Designing an antibody Fv against a Pantoea DUF3658 domain-containing protein

The starting design is an antibody Fv that sits across helices and loops of a DUF3658 domain-containing protein from Pantoea.

Target, possibly one domain of the protein: MMNFKTVINIDEATCQELILKECNSEWTIVTYIVADVMTATREKFGKMEGDLAIEERLKYLASIGMIEIDDPSQRYGRYNVRLSKTYRTK

Starting Fv: VH: QVQLVQSGAEVKKPGSSVKVSCKASGGTFRVYLLSWVRQAPGQGLEYLGEVYLFIPRPNYNKKFKGRVTITADKSTSTAYMELSSLRSEDTAVYYCARTDVSERYSDFGMEYWGQGTMVTVSS VL: DVVMTQSPLSLPVTLGQPASISCRSSQSLVTSNGITLLNWFQQRPGQSPRRLIYKASNRTSGVPDRFSGSGSGTDFTLKISRVEAEDVGVYYCMQDLQDPDTFGQGTKLEIK

Binder residues carry the prefix HC (heavy chain) or LC (light chain), and residues without a prefix belong to the target. Numbering is sequential along each chain and follows no antibody scheme. All structures and outcomes here come from computation rather than measurement.

The target's Arg75 and Arg78 meet an acidic cluster formed by HC Glu50, LC Asp99 and LC Asp101. CDR-H2 covers the helical surface from Thr31 to Met38 and reaches Asp51 and Glu55, while HC Arg30 in CDR-H1 pairs with Asp36. CDR-H3 runs along the stretch from Glu26 to Tyr32. Each step mutates the baseline, meaning the best design so far.

1. LC p.Asp99Tyr/LC p.Asp101Thr replaces two CDR-L3 aspartates, the first salt-bridged to Arg75 and the second to both Arg75 and Arg78. Under these mutations, predicted affinity moves sharply downward. The complex cannot be modelled reliably, so there are no new contacts to inspect. Removing two countercharges from the arginine pair is a plausible cause, though their shares cannot be separated.

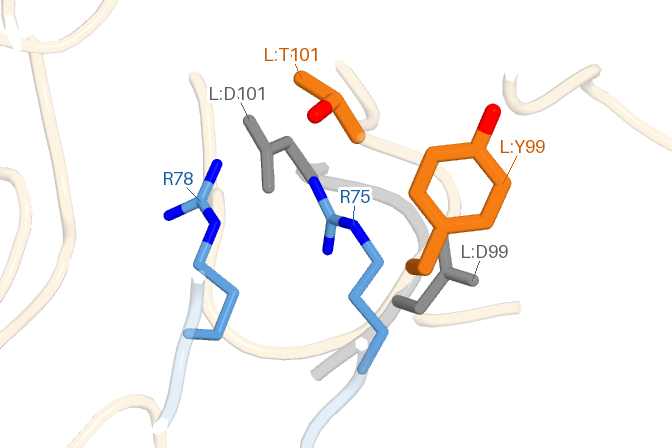
LC p.Asp99Tyr/LC p.Asp101Thr beside Arg75 and Arg78, with old side chains gray, new ones orange and target residues blue. Here and below, any dashes link polar atoms that lie close in one sampled model; the discussion ignores those that don't recur across predictions.

2. HC p.Arg57Tyr/LC p.Leu97Gln changes a CDR-H2 arginine that pairs with Asp51 and Glu55 and rests on Leu52 and Tyr76, plus a CDR-L3 leucine whose backbone hydrogen-bonds to Gln74. The predicted effect is that binding gets weaker. The tyrosine keeps the packing but loses both salt bridges, which may be the main cost. The glutamine adds a side-chain hydrogen bond to Gln74, while LC Asp96 loses its backbone bond to Arg78.

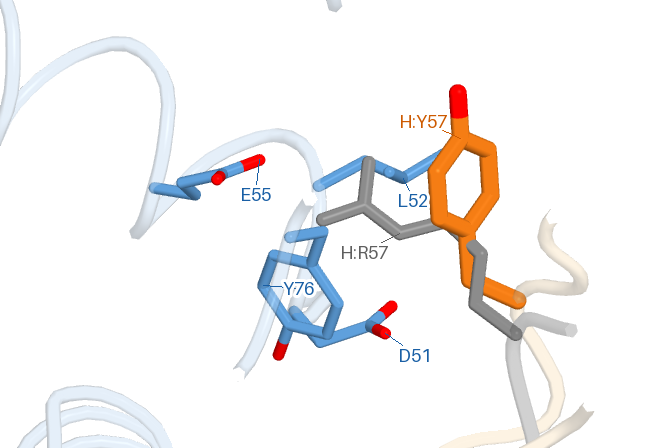
HC p.Arg57Tyr with Asp51, Leu52, Glu55 and Tyr76.

3. HC p.Arg57Met/HC p.Phe108Gln replaces the same arginine along with a CDR-H3 ring lying against Ile29 and Arg78. Binding to the target is predicted to be severely impaired, and no dependable arrangement of the complex emerges. Methionine cannot form salt bridges and glutamine is a poor substitute for a hydrophobic ring, so either could contribute.

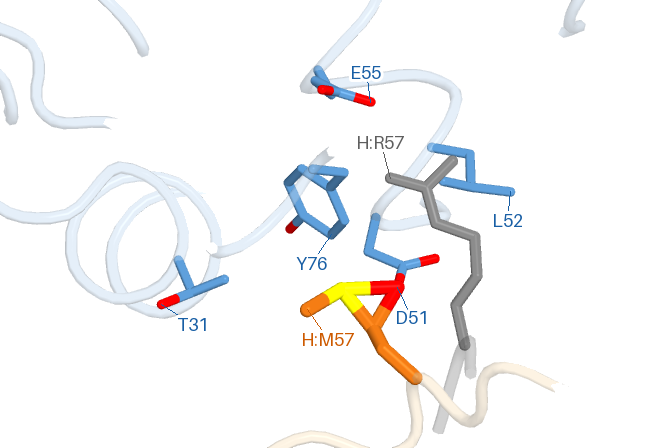
HC p.Arg57Met with Asp51, Leu52, Glu55 and Tyr76.

4. HC p.Arg104Tyr exchanges a CDR-H3 arginine that forms a salt bridge with Glu26. Checked in silico, it looks like an upgrade, and it becomes the baseline. The tyrosine lies against Glu26 and Thr28. Elsewhere, HC Tyr52 meets Tyr76 and the LC Gln98 backbone bonds to Arg75, while LC Ser32 releases Asp70. The benefit could come from removing arginine, since an exposed salt bridge often barely repays the cost of shedding water.

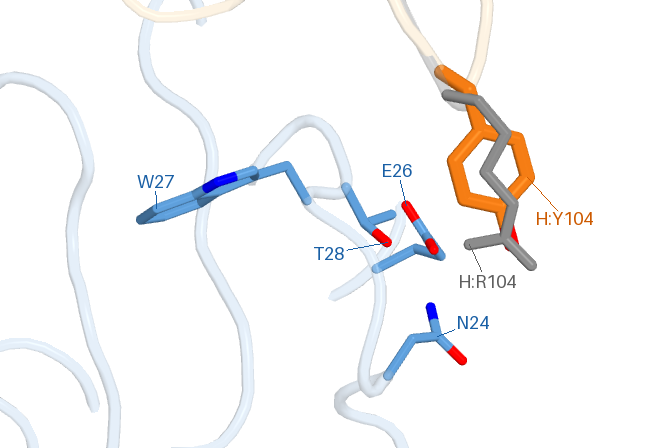
HC p.Arg104Tyr beside Asn24, Glu26, Trp27 and Thr28.

5. HC p.Val31Leu/HC p.Ile55Phe enlarges a CDR-H1 residue touching Tyr32 and a CDR-H2 residue touching Val34, Asp51 and Tyr76. Versus the baseline, this variant is expected to be the stronger binder, and both mutations are carried forward. The leucine now also reaches Thr31, and the phenylalanine adds Thr31, Ala35 and Met38. Hydrogen bonds appear from HC Tyr52 to Thr31 and from LC Asn33 to Trp27. Fuller hydrophobic coverage of the helix may explain the pair's effect.

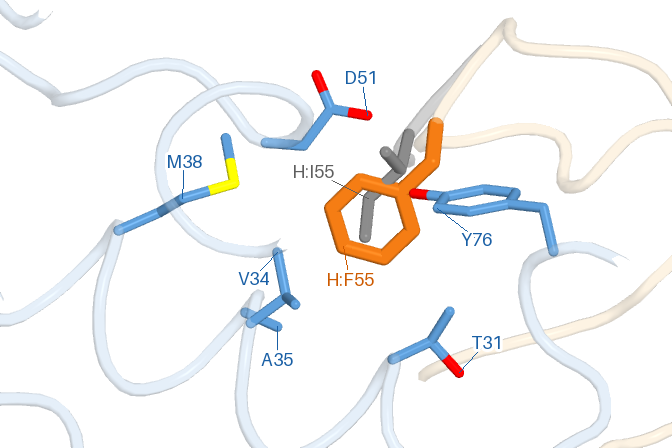
HC p.Ile55Phe among Thr31, Val34, Ala35, Met38, Asp51 and Tyr76.

6. HC p.Ser102Lys/HC p.Glu103Arg puts two positive charges into CDR-H3. The serine only grazes Ile29 and Tyr32, while the glutamate rests on Thr28 and Tyr32 and shares a main-chain hydrogen bond with Ile29. Computed affinity hardly moves, so the baseline stays. The arginine keeps those contacts and pairs with Asp36. Any gain may be offset as LC Asn33 loses its bond to Asp70 and HC Arg57 approaches the like-charged Lys59.

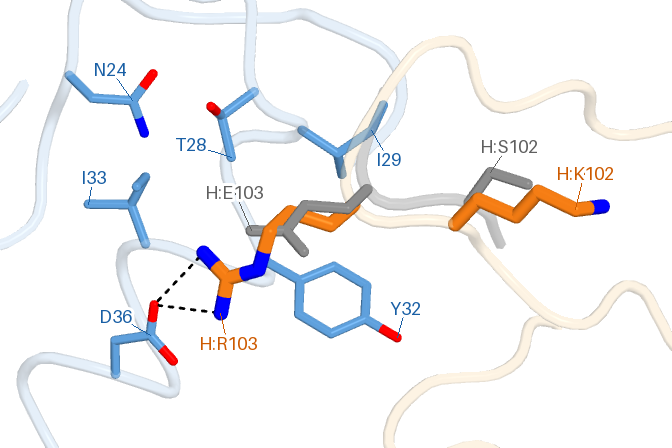
HC p.Ser102Lys/HC p.Glu103Arg near Thr28, Ile29, Tyr32 and Asp36.

7. LC p.Asp96Asn neutralizes a CDR-L3 residue that hydrogen-bonds to Arg78 through its backbone. The computed effect is that binding gets neither stronger nor weaker, and the mutation is not kept. The bond survives, although HC Phe55 slips off Tyr76. This particular aspartate appears to contribute little through its charge.

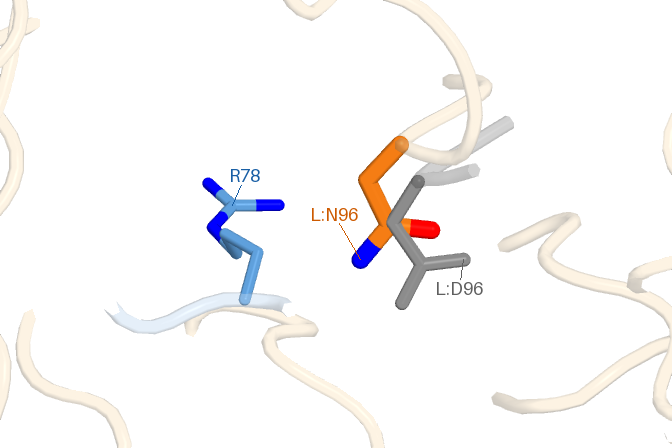
LC p.Asp96Asn beside Arg78.

8. HC p.Ser102Lys, now alone, changes the serine at the fringe of Ile29 and Tyr32. Modelled binding is preserved, leaving the baseline as it is. The lysine makes the same marginal contact, suggesting that this side chain has little part in the interface.

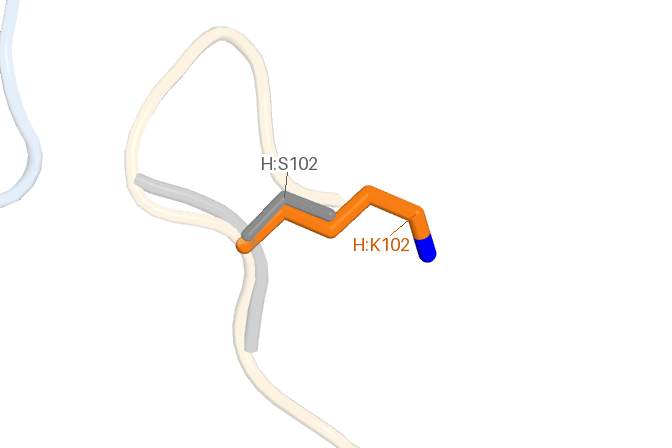
HC p.Ser102Lys, with no target residue near enough to draw.

9. HC p.Val101Ile/LC p.Asp99Asn alters a CDR-H3 valine that sits on Ile29 and bonds through its backbone to Tyr32, together with an aspartate paired with Arg75. In silico, this looks like a major downgrade. The isoleucine keeps the valine's contacts, but the asparagine touches Arg75 without a salt bridge. HC Tyr104 also leaves Glu26 and Thr28, and HC Phe55 leaves Tyr76. The missing charge is a reasonable suspect, though the larger isoleucine might also displace CDR-H3.

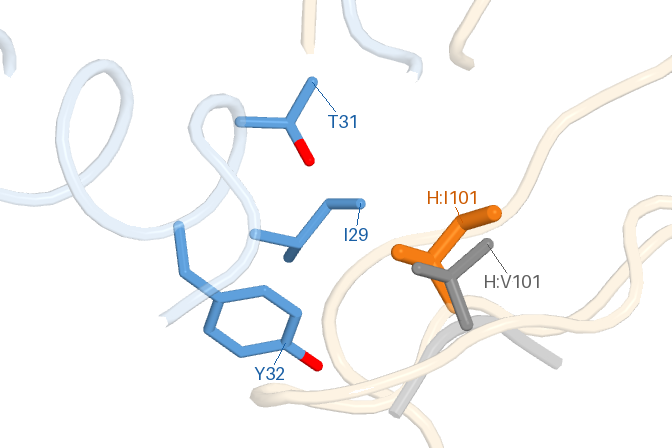
HC p.Val101Ile with Ile29, Thr31 and Tyr32.

10. HC p.Glu103Arg, by itself, reverses the charge of the residue lying on Thr28 and Tyr32. The variant is expected to be about as good a binder as the baseline, which stays in place. The packing and the main-chain bond to Ile29 persist, and the Asp36 salt bridge forms again. Since the drawbacks seen in step 6 are absent, that bridge seems to be worth little.

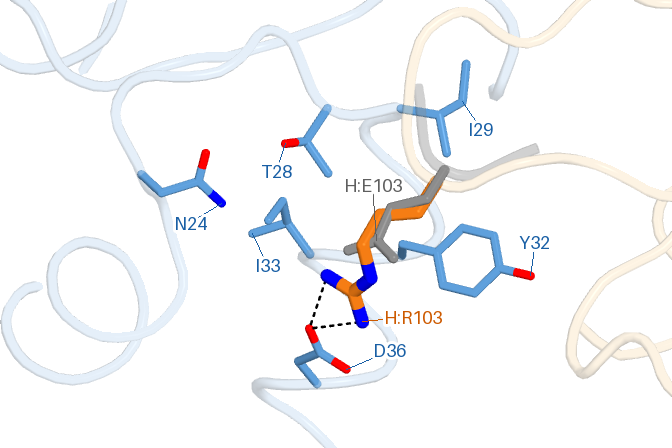
HC p.Glu103Arg near Thr28, Ile29, Tyr32 and Asp36.

11. HC p.Tyr104Phe takes the hydroxyl off the ring that contacts Glu26 and Thr28. Predicted affinity stays about level, and the tyrosine is retained. Phenylalanine lies against the same residues, so the hydroxyl appears dispensable.

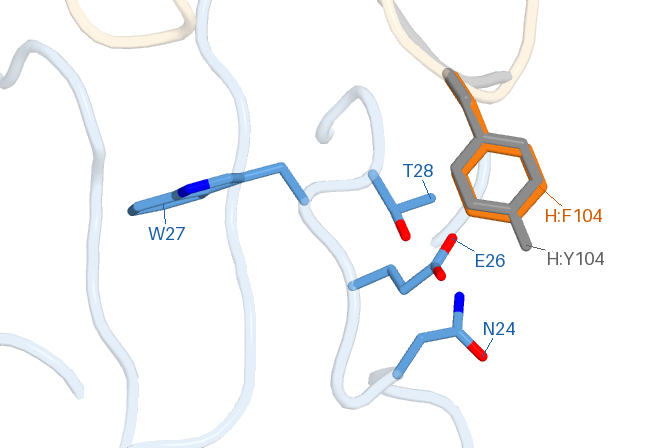
HC p.Tyr104Phe beside Asn24, Glu26, Trp27 and Thr28.

12. HC p.Phe55Ile/LC p.Pro100Gln reverts the ring covering Thr31, Val34, Ala35 and Met38 and replaces a CDR-L3 proline that just brushes Arg75. Binding is predicted to get much weaker. The isoleucine falls short of Met38, HC Tyr104 loses its packing and LC Asn33 loses its bond to Trp27, although HC Tyr105 gains contact with Asn80. Reduced helix coverage may matter, but so may the proline, which could shape the loop between LC Asp99 and LC Asp101.

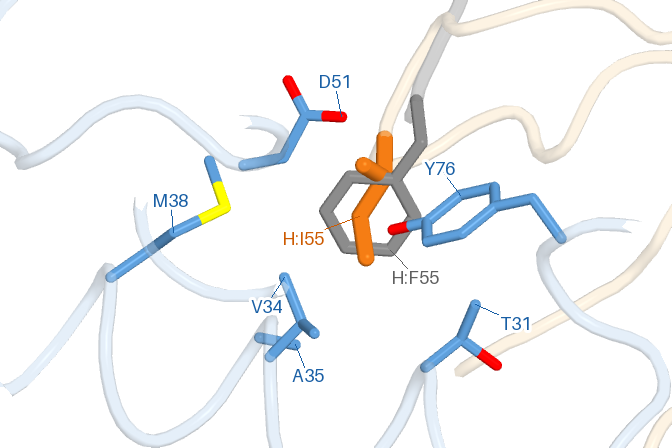
HC p.Phe55Ile among Thr31, Val34, Ala35, Met38, Asp51 and Tyr76.

13. HC p.Tyr104Ala removes the whole ring from beside Glu26 and Thr28. Binding is predicted to be preserved, and the baseline is unchanged. The alanine gives up that packing and merely skims Trp27. With tyrosine, phenylalanine and alanine faring alike, the gain in step 4 probably owes more to the departure of arginine than to aromatic contact.

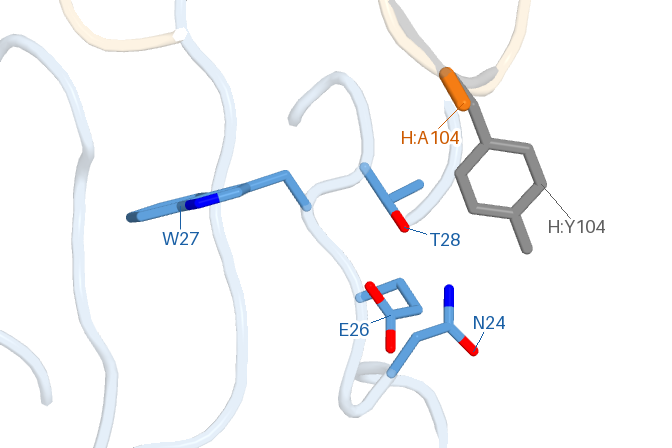
HC p.Tyr104Ala beside Asn24, Glu26, Trp27 and Thr28.

14. HC p.Glu103Lys puts another cation in place of the glutamate on Thr28 and Tyr32. Checked computationally, it looks like a wash and is not adopted. Lysine keeps the packing and the main-chain bond to Ile29 without pairing with Asp36. Those shared contacts may be why long side chains of either charge serve equally here.

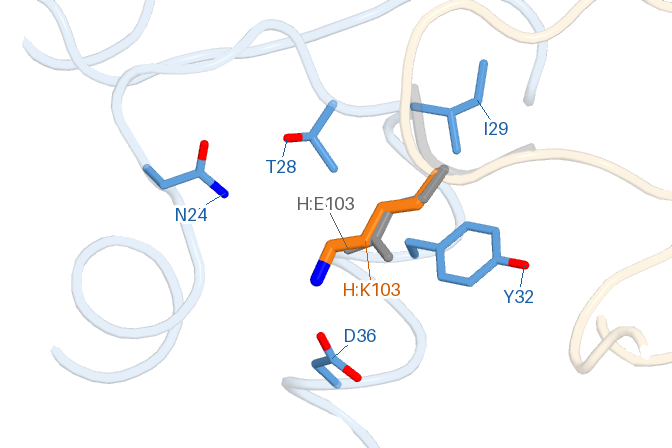
HC p.Glu103Lys near Thr28, Ile29, Tyr32 and Asp36.

15. HC p.Leu33Ala shortens a CDR-H1 leucine that has only glancing contact with Arg78. Versus the baseline, this is predicted to be a far weaker binder, and its placement on the target is uncertain. Direct contacts do not explain the result. The leucine may support neighboring binding loops, in which case alanine would leave a gap beneath them.

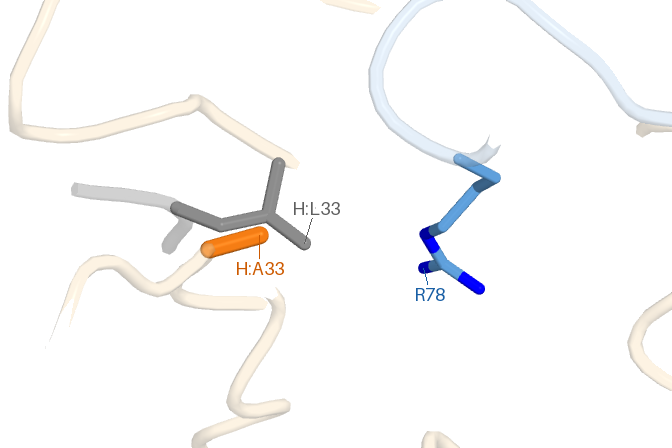
HC p.Leu33Ala beside Arg78.

16. HC p.Glu103Lys/LC p.Asp96Pro changes two acidic residues whose backbones hydrogen-bond to Ile29 and Arg78, respectively. Under this pair, modelled affinity does not move appreciably, and neither is kept. Both bonds remain, as does the packing on Thr28 and Tyr32. Proline has no amide hydrogen, so the bond to Arg78 presumably uses the carbonyl, which aspartate and asparagine offer too.

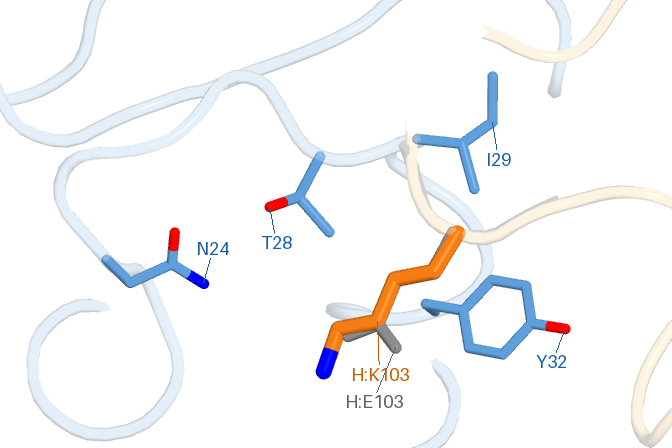
HC p.Glu103Lys with Asn24, Thr28, Ile29 and Tyr32.

17. HC p.Thr99Gly/HC p.Val101Ile changes a CDR-H3 threonine with no persistent target contact, plus the valine that engages Ile29 and Tyr32. The predicted effect is that binding weakens. The isoleucine stays on Ile29 but loses the backbone bond to Tyr32, while HC Phe108 leaves Ile29 and LC Asn33 no longer rests on Trp27. Glycine may loosen the loop, although isoleucine, also present in step 9, cannot be cleared.

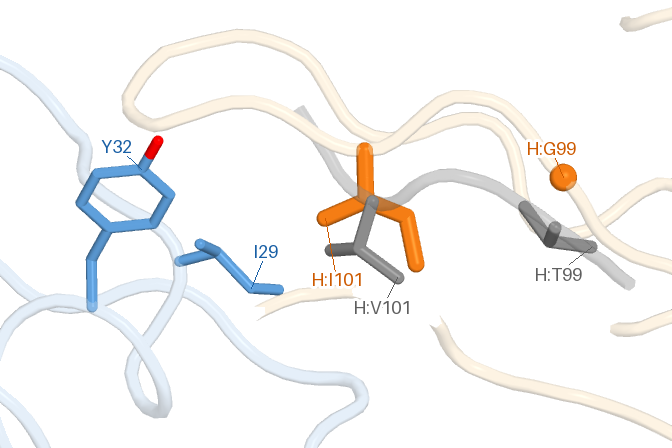
HC p.Thr99Gly/HC p.Val101Ile with Ile29 and Tyr32.

18. HC p.Val101Ser/HC p.Phe108Val shrinks two side chains that flank Ile29, the second also touching Arg78. Predicted binding is greatly impaired. The serine keeps only the backbone bond to Tyr32, and the valine makes no lasting contact. Hydrogen bonds from HC Tyr47 to Arg75 and HC Tyr52 to Thr31 also disappear. Uncovering Ile29 plausibly costs more than a new salt bridge from LC Asp96 to Arg78 can return.

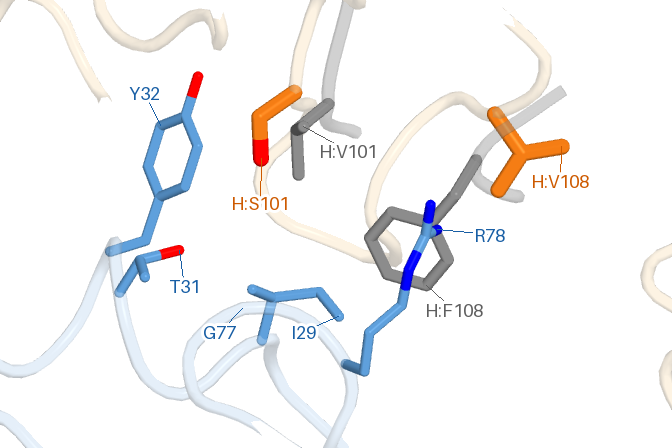
HC p.Val101Ser/HC p.Phe108Val among Ile29, Thr31, Tyr32, Gly77 and Arg78.

The best design is the baseline reached in step 5, carrying HC p.Val31Leu/HC p.Ile55Phe/HC p.Arg104Tyr with an unchanged light chain. It is predicted to bind far better than the starting Fv, and its interface is modelled with confidence.

Final Fv: VH: QVQLVQSGAEVKKPGSSVKVSCKASGGTFRLYLLSWVRQAPGQGLEYLGEVYLFFPRPNYNKKFKGRVTITADKSTSTAYMELSSLRSEDTAVYYCARTDVSEYYSDFGMEYWGQGTMVTVSS VL: DVVMTQSPLSLPVTLGQPASISCRSSQSLVTSNGITLLNWFQQRPGQSPRRLIYKASNRTSGVPDRFSGSGSGTDFTLKISRVEAEDVGVYYCMQDLQDPDTFGQGTKLEIK

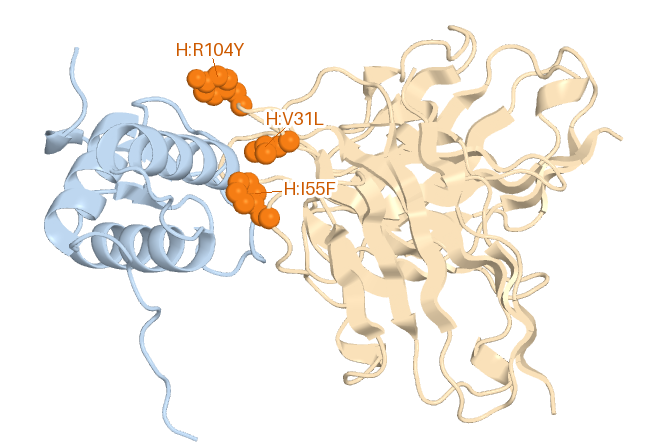
The whole final complex, with the target pale blue, the binder pale orange and side chains that differ from the start as orange spheres.

The predictions favor a binder that matches the target's two charged patches and covers the hydrophobic surface around them. Arg75 and Arg78 are met by acidic side chains at HC 50, LC 99 and LC 101, and the patch around Glu55 by arginine at HC 57. Ile29 is best covered by valine at HC 101 and phenylalanine at HC 108, and the adjoining helix by the larger pairing of leucine at HC 31 and phenylalanine at HC 55. These preferences rest on contacts and paired mutations, so each residue's individual worth is uncertain.

There is more freedom at HC 102, which scarcely meets the target, and at HC 103 and LC 96, which hydrogen-bond through the backbone. At HC 104, every uncharged residue tried appears preferable to arginine, a reminder that a visible salt bridge need not help. The predictions argue against neutralizing the acidic cluster or HC Arg57, and against shrinking the side chains around Ile29. They also favor keeping HC Leu33 and, less certainly, HC Thr99 and LC Pro100, which have little or no target contact but may hold the binding loops in shape.